Fitting a helical minibinder to an Entamoeba selenoprotein F/M domain

A surface that mixes greasy side chains with exposed backbone poses an awkward chemical problem. A binder can gain by covering the hydrocarbon, but any polar group it buries along the way loses its water and needs a new partner. Our target, a selenoprotein F/M domain-containing protein from Entamoeba, offered such a surface, built from β-strands with a helix and loops alongside. All structures and binding effects here were model predictions, and experiments might tell a different story.

The target sequence was: MILFILLFSLCLSLDSSKYFKTSIETRVVCTRGEGVSTFLEEEVKNYPMVIFMINQKTKDVMKFYNIAGDIIEELDISNYSFKQIVDALDERGFRQFYKEK

The starting minibinder, 93 residues long, was: SKKKKEYKKAKKEFKKEAKEFIEELKEEGEEVEEIEDEEYEDIEIFDDFDEKLFKLANNPKRMKKVTELNSKFIEAVNKEEELIEEEEEEKEQ

In silico complex, binder last:
């Protein structure tokens, strides 16, 4: 039982004792940043723990949450390229589930 | 108009998915504020609602549902923005 629980935790997230889910938040529909827009159109579907949310009162941000839904890190991604967004997610372990397929 | 029809379709899909997800959360024991049918017609009211549902997404299955629901919400917002811009241009003749 204990070993299975430990293995399950590792499978969920390599660094997930902290990072569990992510929101990318922009003003309306069309993001202003080309990198952000490209990521949302082409790549976000490969990240099941990443969600796009509309927030009219913010610039383009990426928020990282623990499993309880507490914000543990927030990045201003207004000027991020597509690669910088992917790298930020990969550095925090969010891509491992899709990379295997 | 064509844009109005697309907006109504997107809103209907969002409403269906939102109701289904809320019922699943309730069956799992979560306390979720019910949204009346009239409120589903004003999709902009869902801003706090999306955050509330996202906070409850504490496992991968729930995250998948929230992601799918939010995709439909965003699609509906896109159609609404296009409709509003079209109507404003017509008034400025």
């Amino acid at each position: 039982m204990i070993l299975f629980i430990l293995l399950f935790s590792l499978c969920l997230s390599l660094d997930s004792s902290k990072y569990f889910k992510t929101s990318i938040e922009t003003r309306v529909v069309c993001t202003r940043g080309e990198g952000v827009s490209t990521f949302l159109e082409e790549e976000v579907k490969n990240y099941p723990m990443v969600i796009f949310m509309i927030n009219q009162k913010t610039k383009d941000v990426m928020k990282f949450y623990n499993i309880a839904g507490d914000i543990i890190e927030e990045l201003d991604i207004s000027n991020y390229s597509f690669k910088q967004i992917v790298d930020a997610l990969d550095e925090r372990g969010f891509r491992q589930f899709y990379k295997e397929k | 108009s064509k844009k109005k029809k697309e907006y109504k379709k997107a809103k209907k899909e969002f409403k269906k998915e939102a109701k289904e997800f809320i019922e699943e959360l309730k069956e799992e024991g979560e306390e979720v504020e019910e949204i009346e049918d009239e409120e589903y017609e004003d999709i902009e009211i869902f801003d706090d609602f999306d955050e509330k549902l996202f906070k409850l997404a504490n496992n991968p299955k729930r995250m998948k549902k929230v992601t799918e629901l939010n995709s439909k919400f965003i699609e509906a917002v896109n159609k609404e923005e296009e409709l509003i811009e079209e109507e404003e241009e017509e008034k400025e003749q």

In the starting model, Phe54 on the binder's second helix lay against the target's Lys21, Ser23, Ile51, Met53 and Tyr65. Along the binder's third helix, Asn70 hydrogen-bonded to the backbone of target Phe52, while Ile74 and Val77 rested on target Ile54. Each variant was made from the baseline, meaning the best design up to that point, and compared with it.

In the model, N59T rendered the binder no more or less sticky toward the target. This binder loop position only grazed target Phe20, whether it held asparagine or threonine, so there was probably little to gain or lose. The baseline stayed.

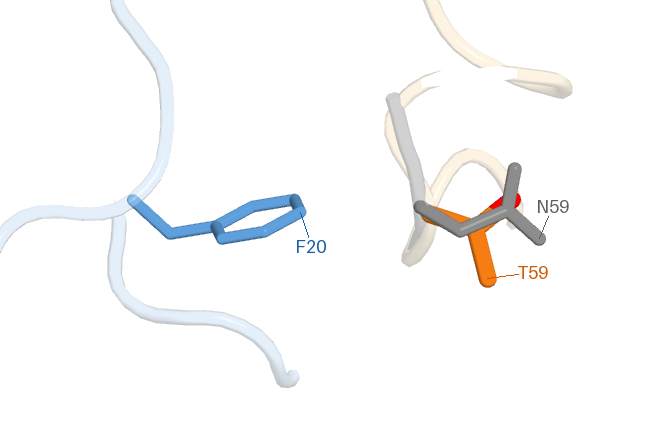
N59T near target Phe20, with the old side chain in gray, the new one in orange and target residues in blue. Only one of the repeated predictions is pictured each time, with dashes for its possible hydrogen bonds; the text counts only contacts that most of the models share.

What I43V did to predicted binding was essentially nothing. The binder's Ile43, in the second helix, had no steady contact, and the shorter valine just brushed target Ile54. Binder Ile74 and Val77 picked up target Leu40 and Val29, respectively, without apparent benefit, and the substitution was dropped.

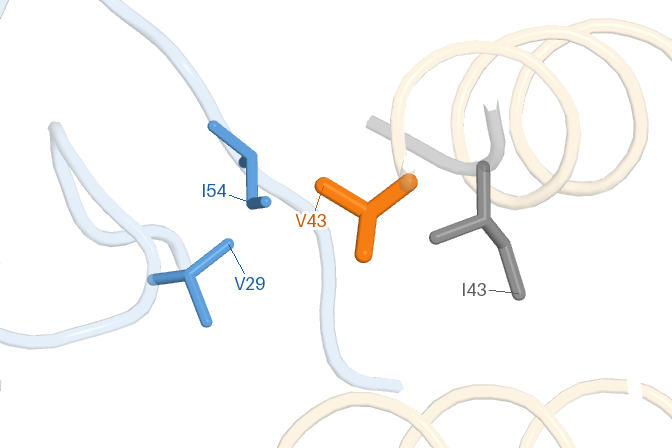
I43V with target Val29 and Ile54, the old binder laid onto the new pose.

Applied to this binder, N58S+N70W+E81D was predicted to be severely detrimental. The variant could not be placed on the target with confidence. Binder Asn58 and Glu81 had been marginal contacts, whereas Asn70 had touched target Ile51 and bonded to the Phe52 backbone. Bulky tryptophan might not have fitted there, though the three changes could not be separated.

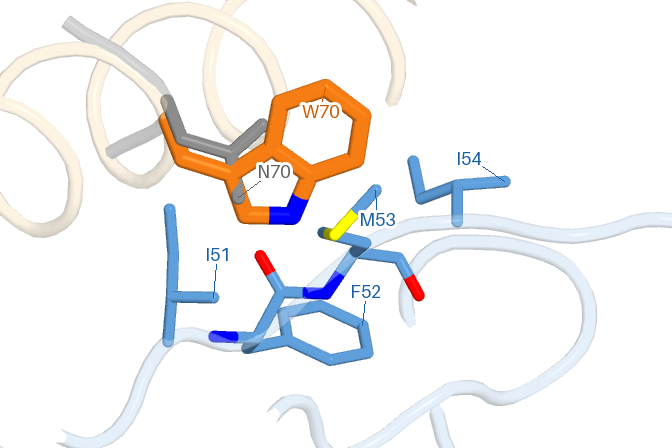
N70W by target Ile51, Phe52, Met53 and Ile54, the variant laid onto the earlier pose.

So here was the deal with F54R+P60L+T67I+F73Y: it was predicted to bind far worse. Again no reliable arrangement emerged. Binder positions 60, 67 and 73 had made only glancing contacts, so one suspect was the charged arginine replacing Phe54 against the target's Ile51, Met53 and Tyr65.

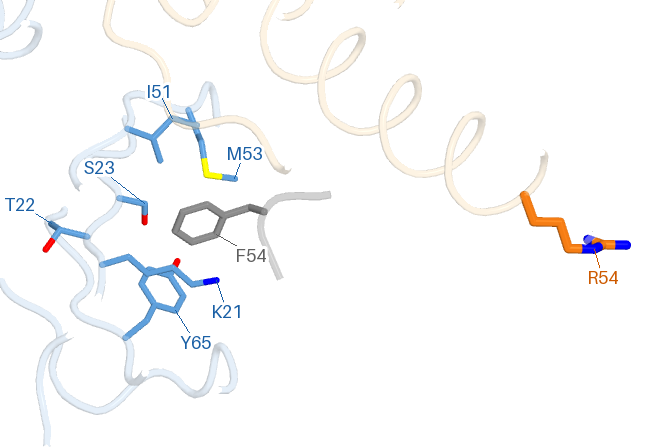
F54R among target Lys21, Ile51, Met53 and Tyr65, the variant laid onto the earlier pose.

A57W+N70L+I74W rendered the binder much less sticky in the prediction, leaving its position uncertain. The binder's loop residue Ala57 had made a backbone hydrogen bond to target Lys21, and its Ile74 had covered target Phe52 and Ile54. Tryptophans could have crowded both places, and leucine at 70 had no polar group to replace asparagine's bond. None of these changes was kept.

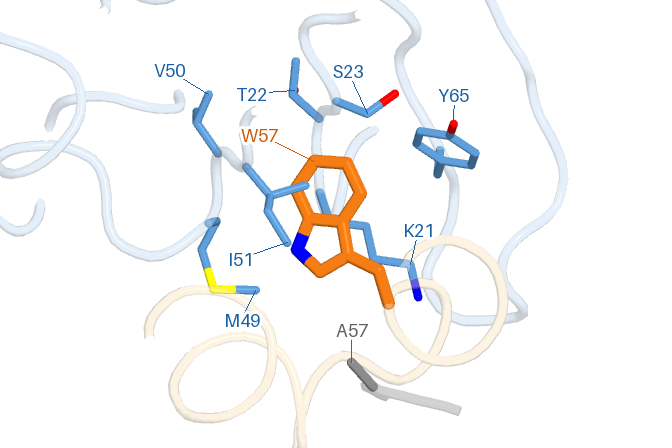
A57W near target Lys21, Met49, Ile51 and Tyr65, the variant laid onto the earlier pose.

What E23K+N59T+N78F did to predicted binding was improve it. Binder Asn78, in the third helix, had scarcely reached target Val29, but phenylalanine settled against Leu40 and Glu41 on the target's helix. Elsewhere, binder Glu81 formed a salt bridge with target Arg32, binder Phe54 reached target Thr22, and binder Val77 reached target Phe52. Since position 23 made no steady contact and N59T alone had been neutral, the new ring was the likeliest contributor, although it was not tested alone. All three entered the baseline.

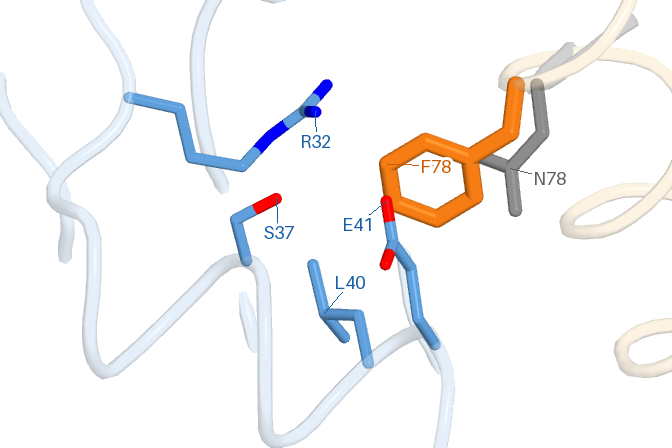
N78F with target Arg32, Ser37, Leu40 and Glu41, the old binder laid onto the new pose.

Applied to that baseline, F49I+V66L+T67S+E75K was predicted to be beneficial. In the binder's third helix, Leu66 made proper contact with target Ile51, which the shorter valine had only skimmed. Ser67 stayed against target Pro48 but gave up threonine's hydrogen bond to that residue's backbone and its contact with Met49. Binder positions 49 and 75 had no steady partners. Leucine's reach may have outweighed the losses, but the credit belonged to the set, and all four were carried forward.

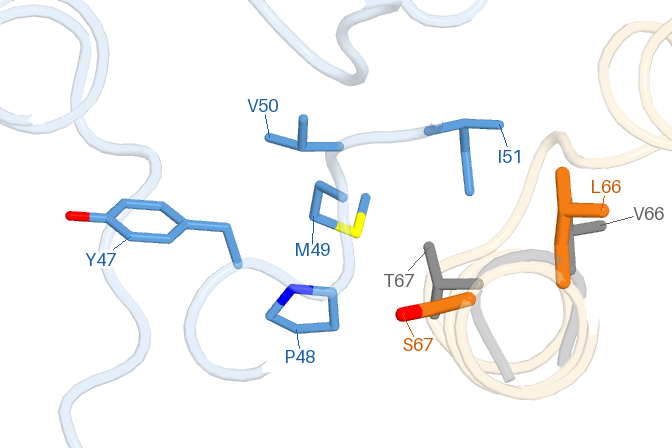
T67S and V66L beside target Pro48, Met49 and Ile51.

So here was the verdict on F54L+S67M+F73Y: computed binding was far weaker. Binder Leu54 kept the backbone bond to target Lys21 but lost the ring's contacts with Thr22 and Met53. Binder Met67 added target Tyr47, and Tyr73 touched target Phe52 and Ile54, as phenylalanine had in this baseline. Binder Asp47 also lost its hydrogen bond to the target's Ile54 backbone, suggesting a wider loosening. The baseline held.

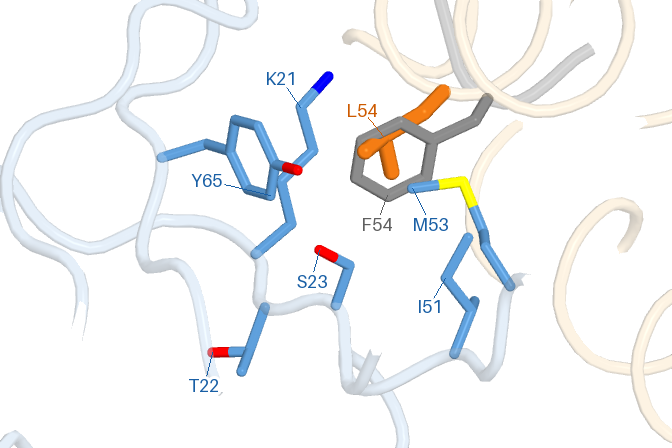
F54L among target Lys21, Thr22, Ile51, Met53 and Tyr65.

F54L+N70T+F73I+F78R rendered the modelled binder far less sticky. This time binder Leu54 touched only target Lys21 and Tyr65. Binder Thr70 preserved the bond to the target's Phe52 backbone without asparagine's packing, and Ile73 lost steady contact altogether. Binder Arg78 made a salt bridge to target Glu41 but surrendered Arg32, Ser37 and Leu40. An ion pair apparently could not repay so much lost packing, and the set was discarded.

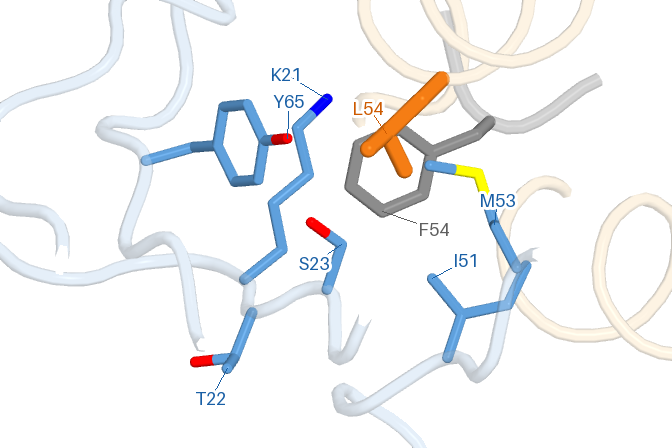
F54L, from this variant, with target Lys21, Ile51, Met53 and Tyr65.

What F54A did to predicted binding was reduce it. Alanine retained the backbone bond to target Lys21 but none of the ring's packing. The binder's Ala57 also lost its bond to Lys21, and its Pro60 and Met63 let go of target Phe20 and Ile51, respectively. This single substitution suggested that the ring both covered the strands and steadied neighbouring contacts. Phe54 stayed.

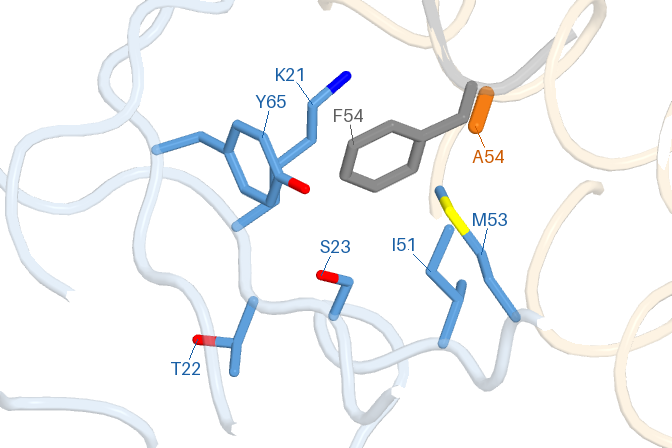
F54A facing target Lys21, Thr22, Ile51, Met53 and Tyr65.

Applied alone, S67P was predicted to be highly detrimental. The contacts did not explain it: proline still touched target Pro48, and binder Phe54 even gained target Ser23. Proline lacks the amide hydrogen that a helix needs, so it may have strained the binder's third helix. Serine was retained.

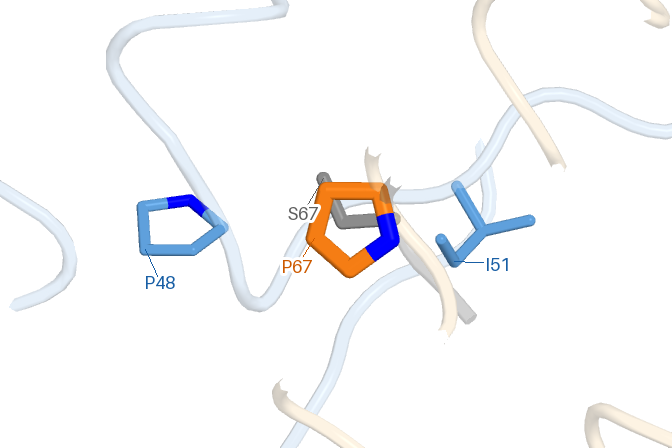
S67P beside target Pro48 and Ile51.

So here was the deal with D47A+K55P+F73Y+I74V: it was expected to bind far worse. Binder Ala47 could not make aspartate's hydrogen bond to the target's Ile54 backbone, and the shorter Val74 kept target Phe52 but lost Leu40. Binder Tyr73 retained its partners, while Pro55, still barely at the interface, might have disturbed the second helix. With several plausible causes, the blame could not be assigned, and the baseline stood.

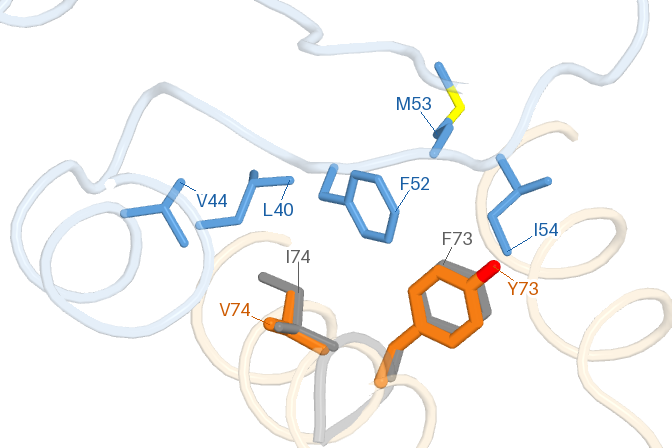
F73Y and I74V against target Leu40, Phe52 and Ile54.

A57E+S67F+N70M+F73K rendered the binder much less sticky by prediction, and no trustworthy complex was found. Methionine removed the binder's polar side chain beside the target's Phe52 backbone, and lysine put a charge where a ring had covered target Phe52 and Ile54. Either could have hurt, as could the larger residues at binder positions 57 and 67. Nothing was carried forward.

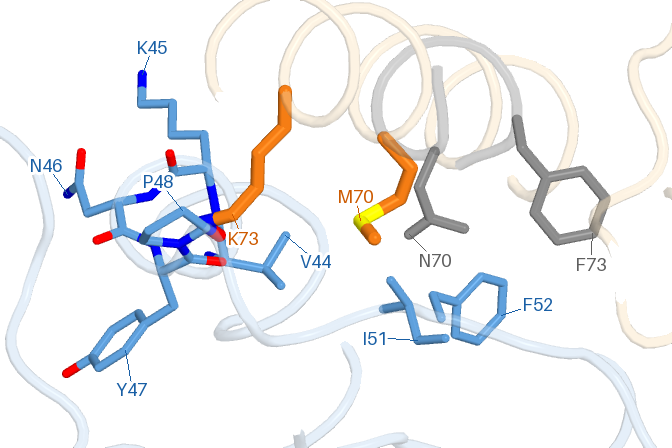
N70M and F73K near target Pro48, Ile51 and Phe52, the variant laid onto the earlier pose.

What D47L+A57N+S67F+E81R did to computed binding was reduce it sharply. Binder Leu47 touched target Ile54 and Asn55 without aspartate's hydrogen bond, and binder Asn57 lost the backbone bond to target Lys21. Binder Arg81 bonded to target Ser37 but brought a like charge next to Arg32, where glutamate had made a salt bridge. Binder Phe67 spread over target Lys45, Tyr47 and Pro48, yet that added coverage seemingly could not offset the polar losses. The baseline was unchanged.

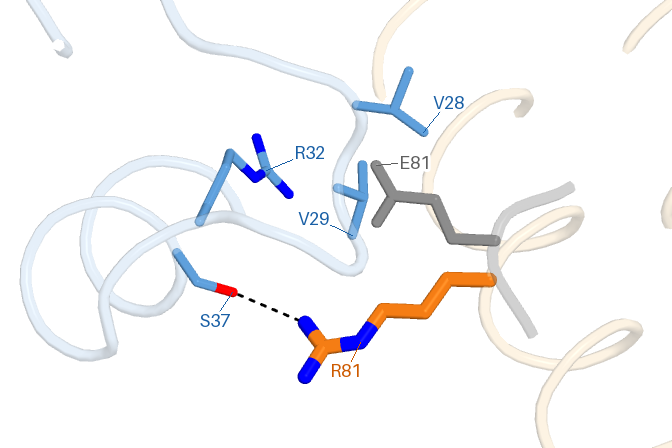
E81R near target Val28, Val29, Arg32 and Ser37.

Applied to the baseline, K55D+L66F+N70F+F73I was predicted to be strongly detrimental. Binder Asp55 remained peripheral, and Phe66 touched target Ile51 as leucine had. But binder Phe70 barely met target Phe52 and lost the backbone bond, while Ile73 again had no steady partner. Those losses suggested that hydrophobicity was no substitute for fit, and the variant was set aside.

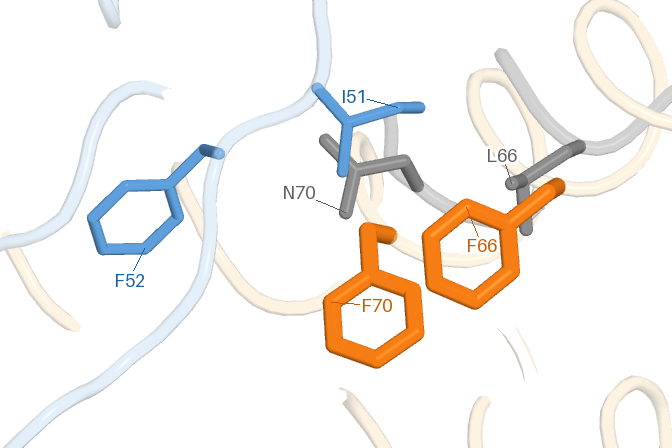
N70F and L66F beside target Ile51 and Phe52.

So here was the verdict on F73Y alone: predicted binding was weaker. Tyrosine still lay on target Phe52 and Ile54, but binder Glu51 lost target Met53 and binder Glu81 lost its bond to the target's Val29 backbone. The cause was not obvious, though the added hydroxyl may have been unwelcome on this nonpolar patch. Phenylalanine remained.

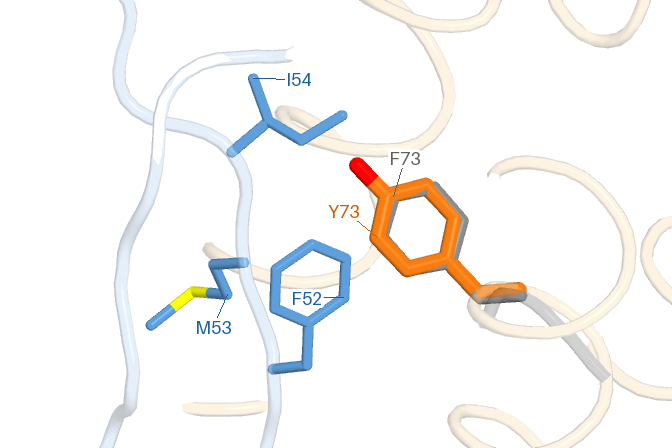
F73Y against target Phe52, Met53 and Ile54.

E51K rendered the binder stickier in the model. At this second-helix position, glutamate had simply rested on target Met53. Lysine kept that contact and added a hydrogen bond to the target's Ile54 backbone. Its amine can donate to a carbonyl, as a carboxylate cannot, which plausibly explained the gain. The substitution was adopted.

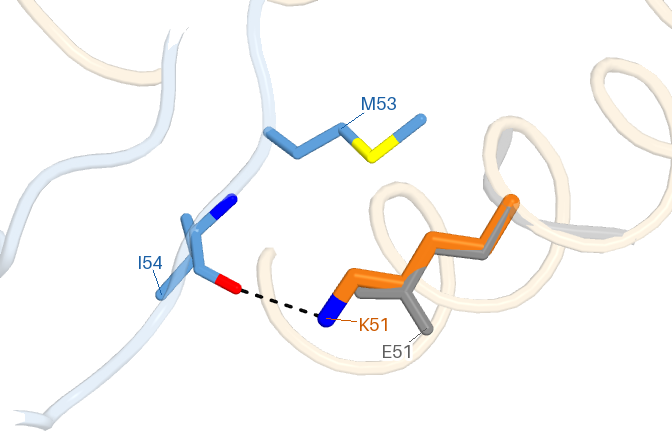
E51K beside target Met53 and Ile54.

That variant was the best overall, with a confidently modelled interface and predicted binding far better than at the start. It carried E23K+F49I+E51K+N59T+V66L+T67S+E75K+N78F.

Its sequence was: SKKKKEYKKAKKEFKKEAKEFIKELKEEGEEVEEIEDEEYEDIEIFDDIDKKLFKLANTPKRMKKLSELNSKFIKAVFKEEELIEEEEEEKEQ

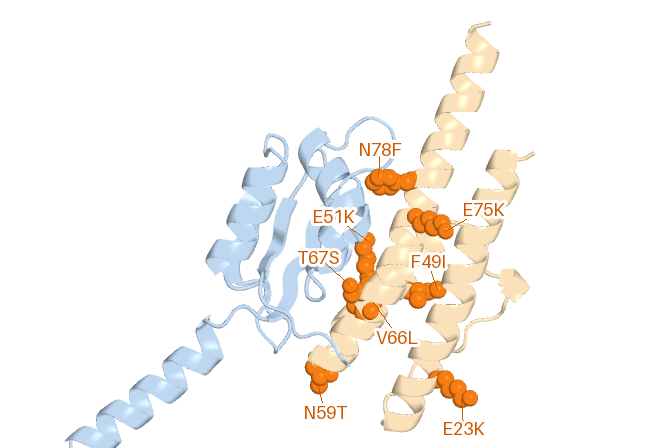
The whole final complex, with the target in pale blue, the binder in pale orange and the side chains that differ from the start as orange spheres.

What, then, did this target want? The predictions favored phenylalanine at binder position 54, over the target's Ile51, Met53 and Tyr65, and at 73, over its Phe52 and Ile54. They also favored lysine over glutamate at binder position 51, bonding to the target's Ile54 backbone. Single substitutions supported those three preferences. Evidence from combined changes was less certain, but pointed to binder Leu66 on target Ile51, binder Ile74 and Phe78 around target Leu40, and a small residue at binder position 57. It also favored polar partners for the target's backbone, from binder Asp47 and Asn70, and an acidic binder residue at 81 facing target Arg32.

The predictions argued against shrinking the ring at binder position 54, adding a hydroxyl at 73 or putting proline at 67. More tentatively, they disfavored charges on the hydrophobic patches, a positive residue beside target Arg32, and bulky or greasy side chains in place of those that hydrogen-bonded to the target's backbone.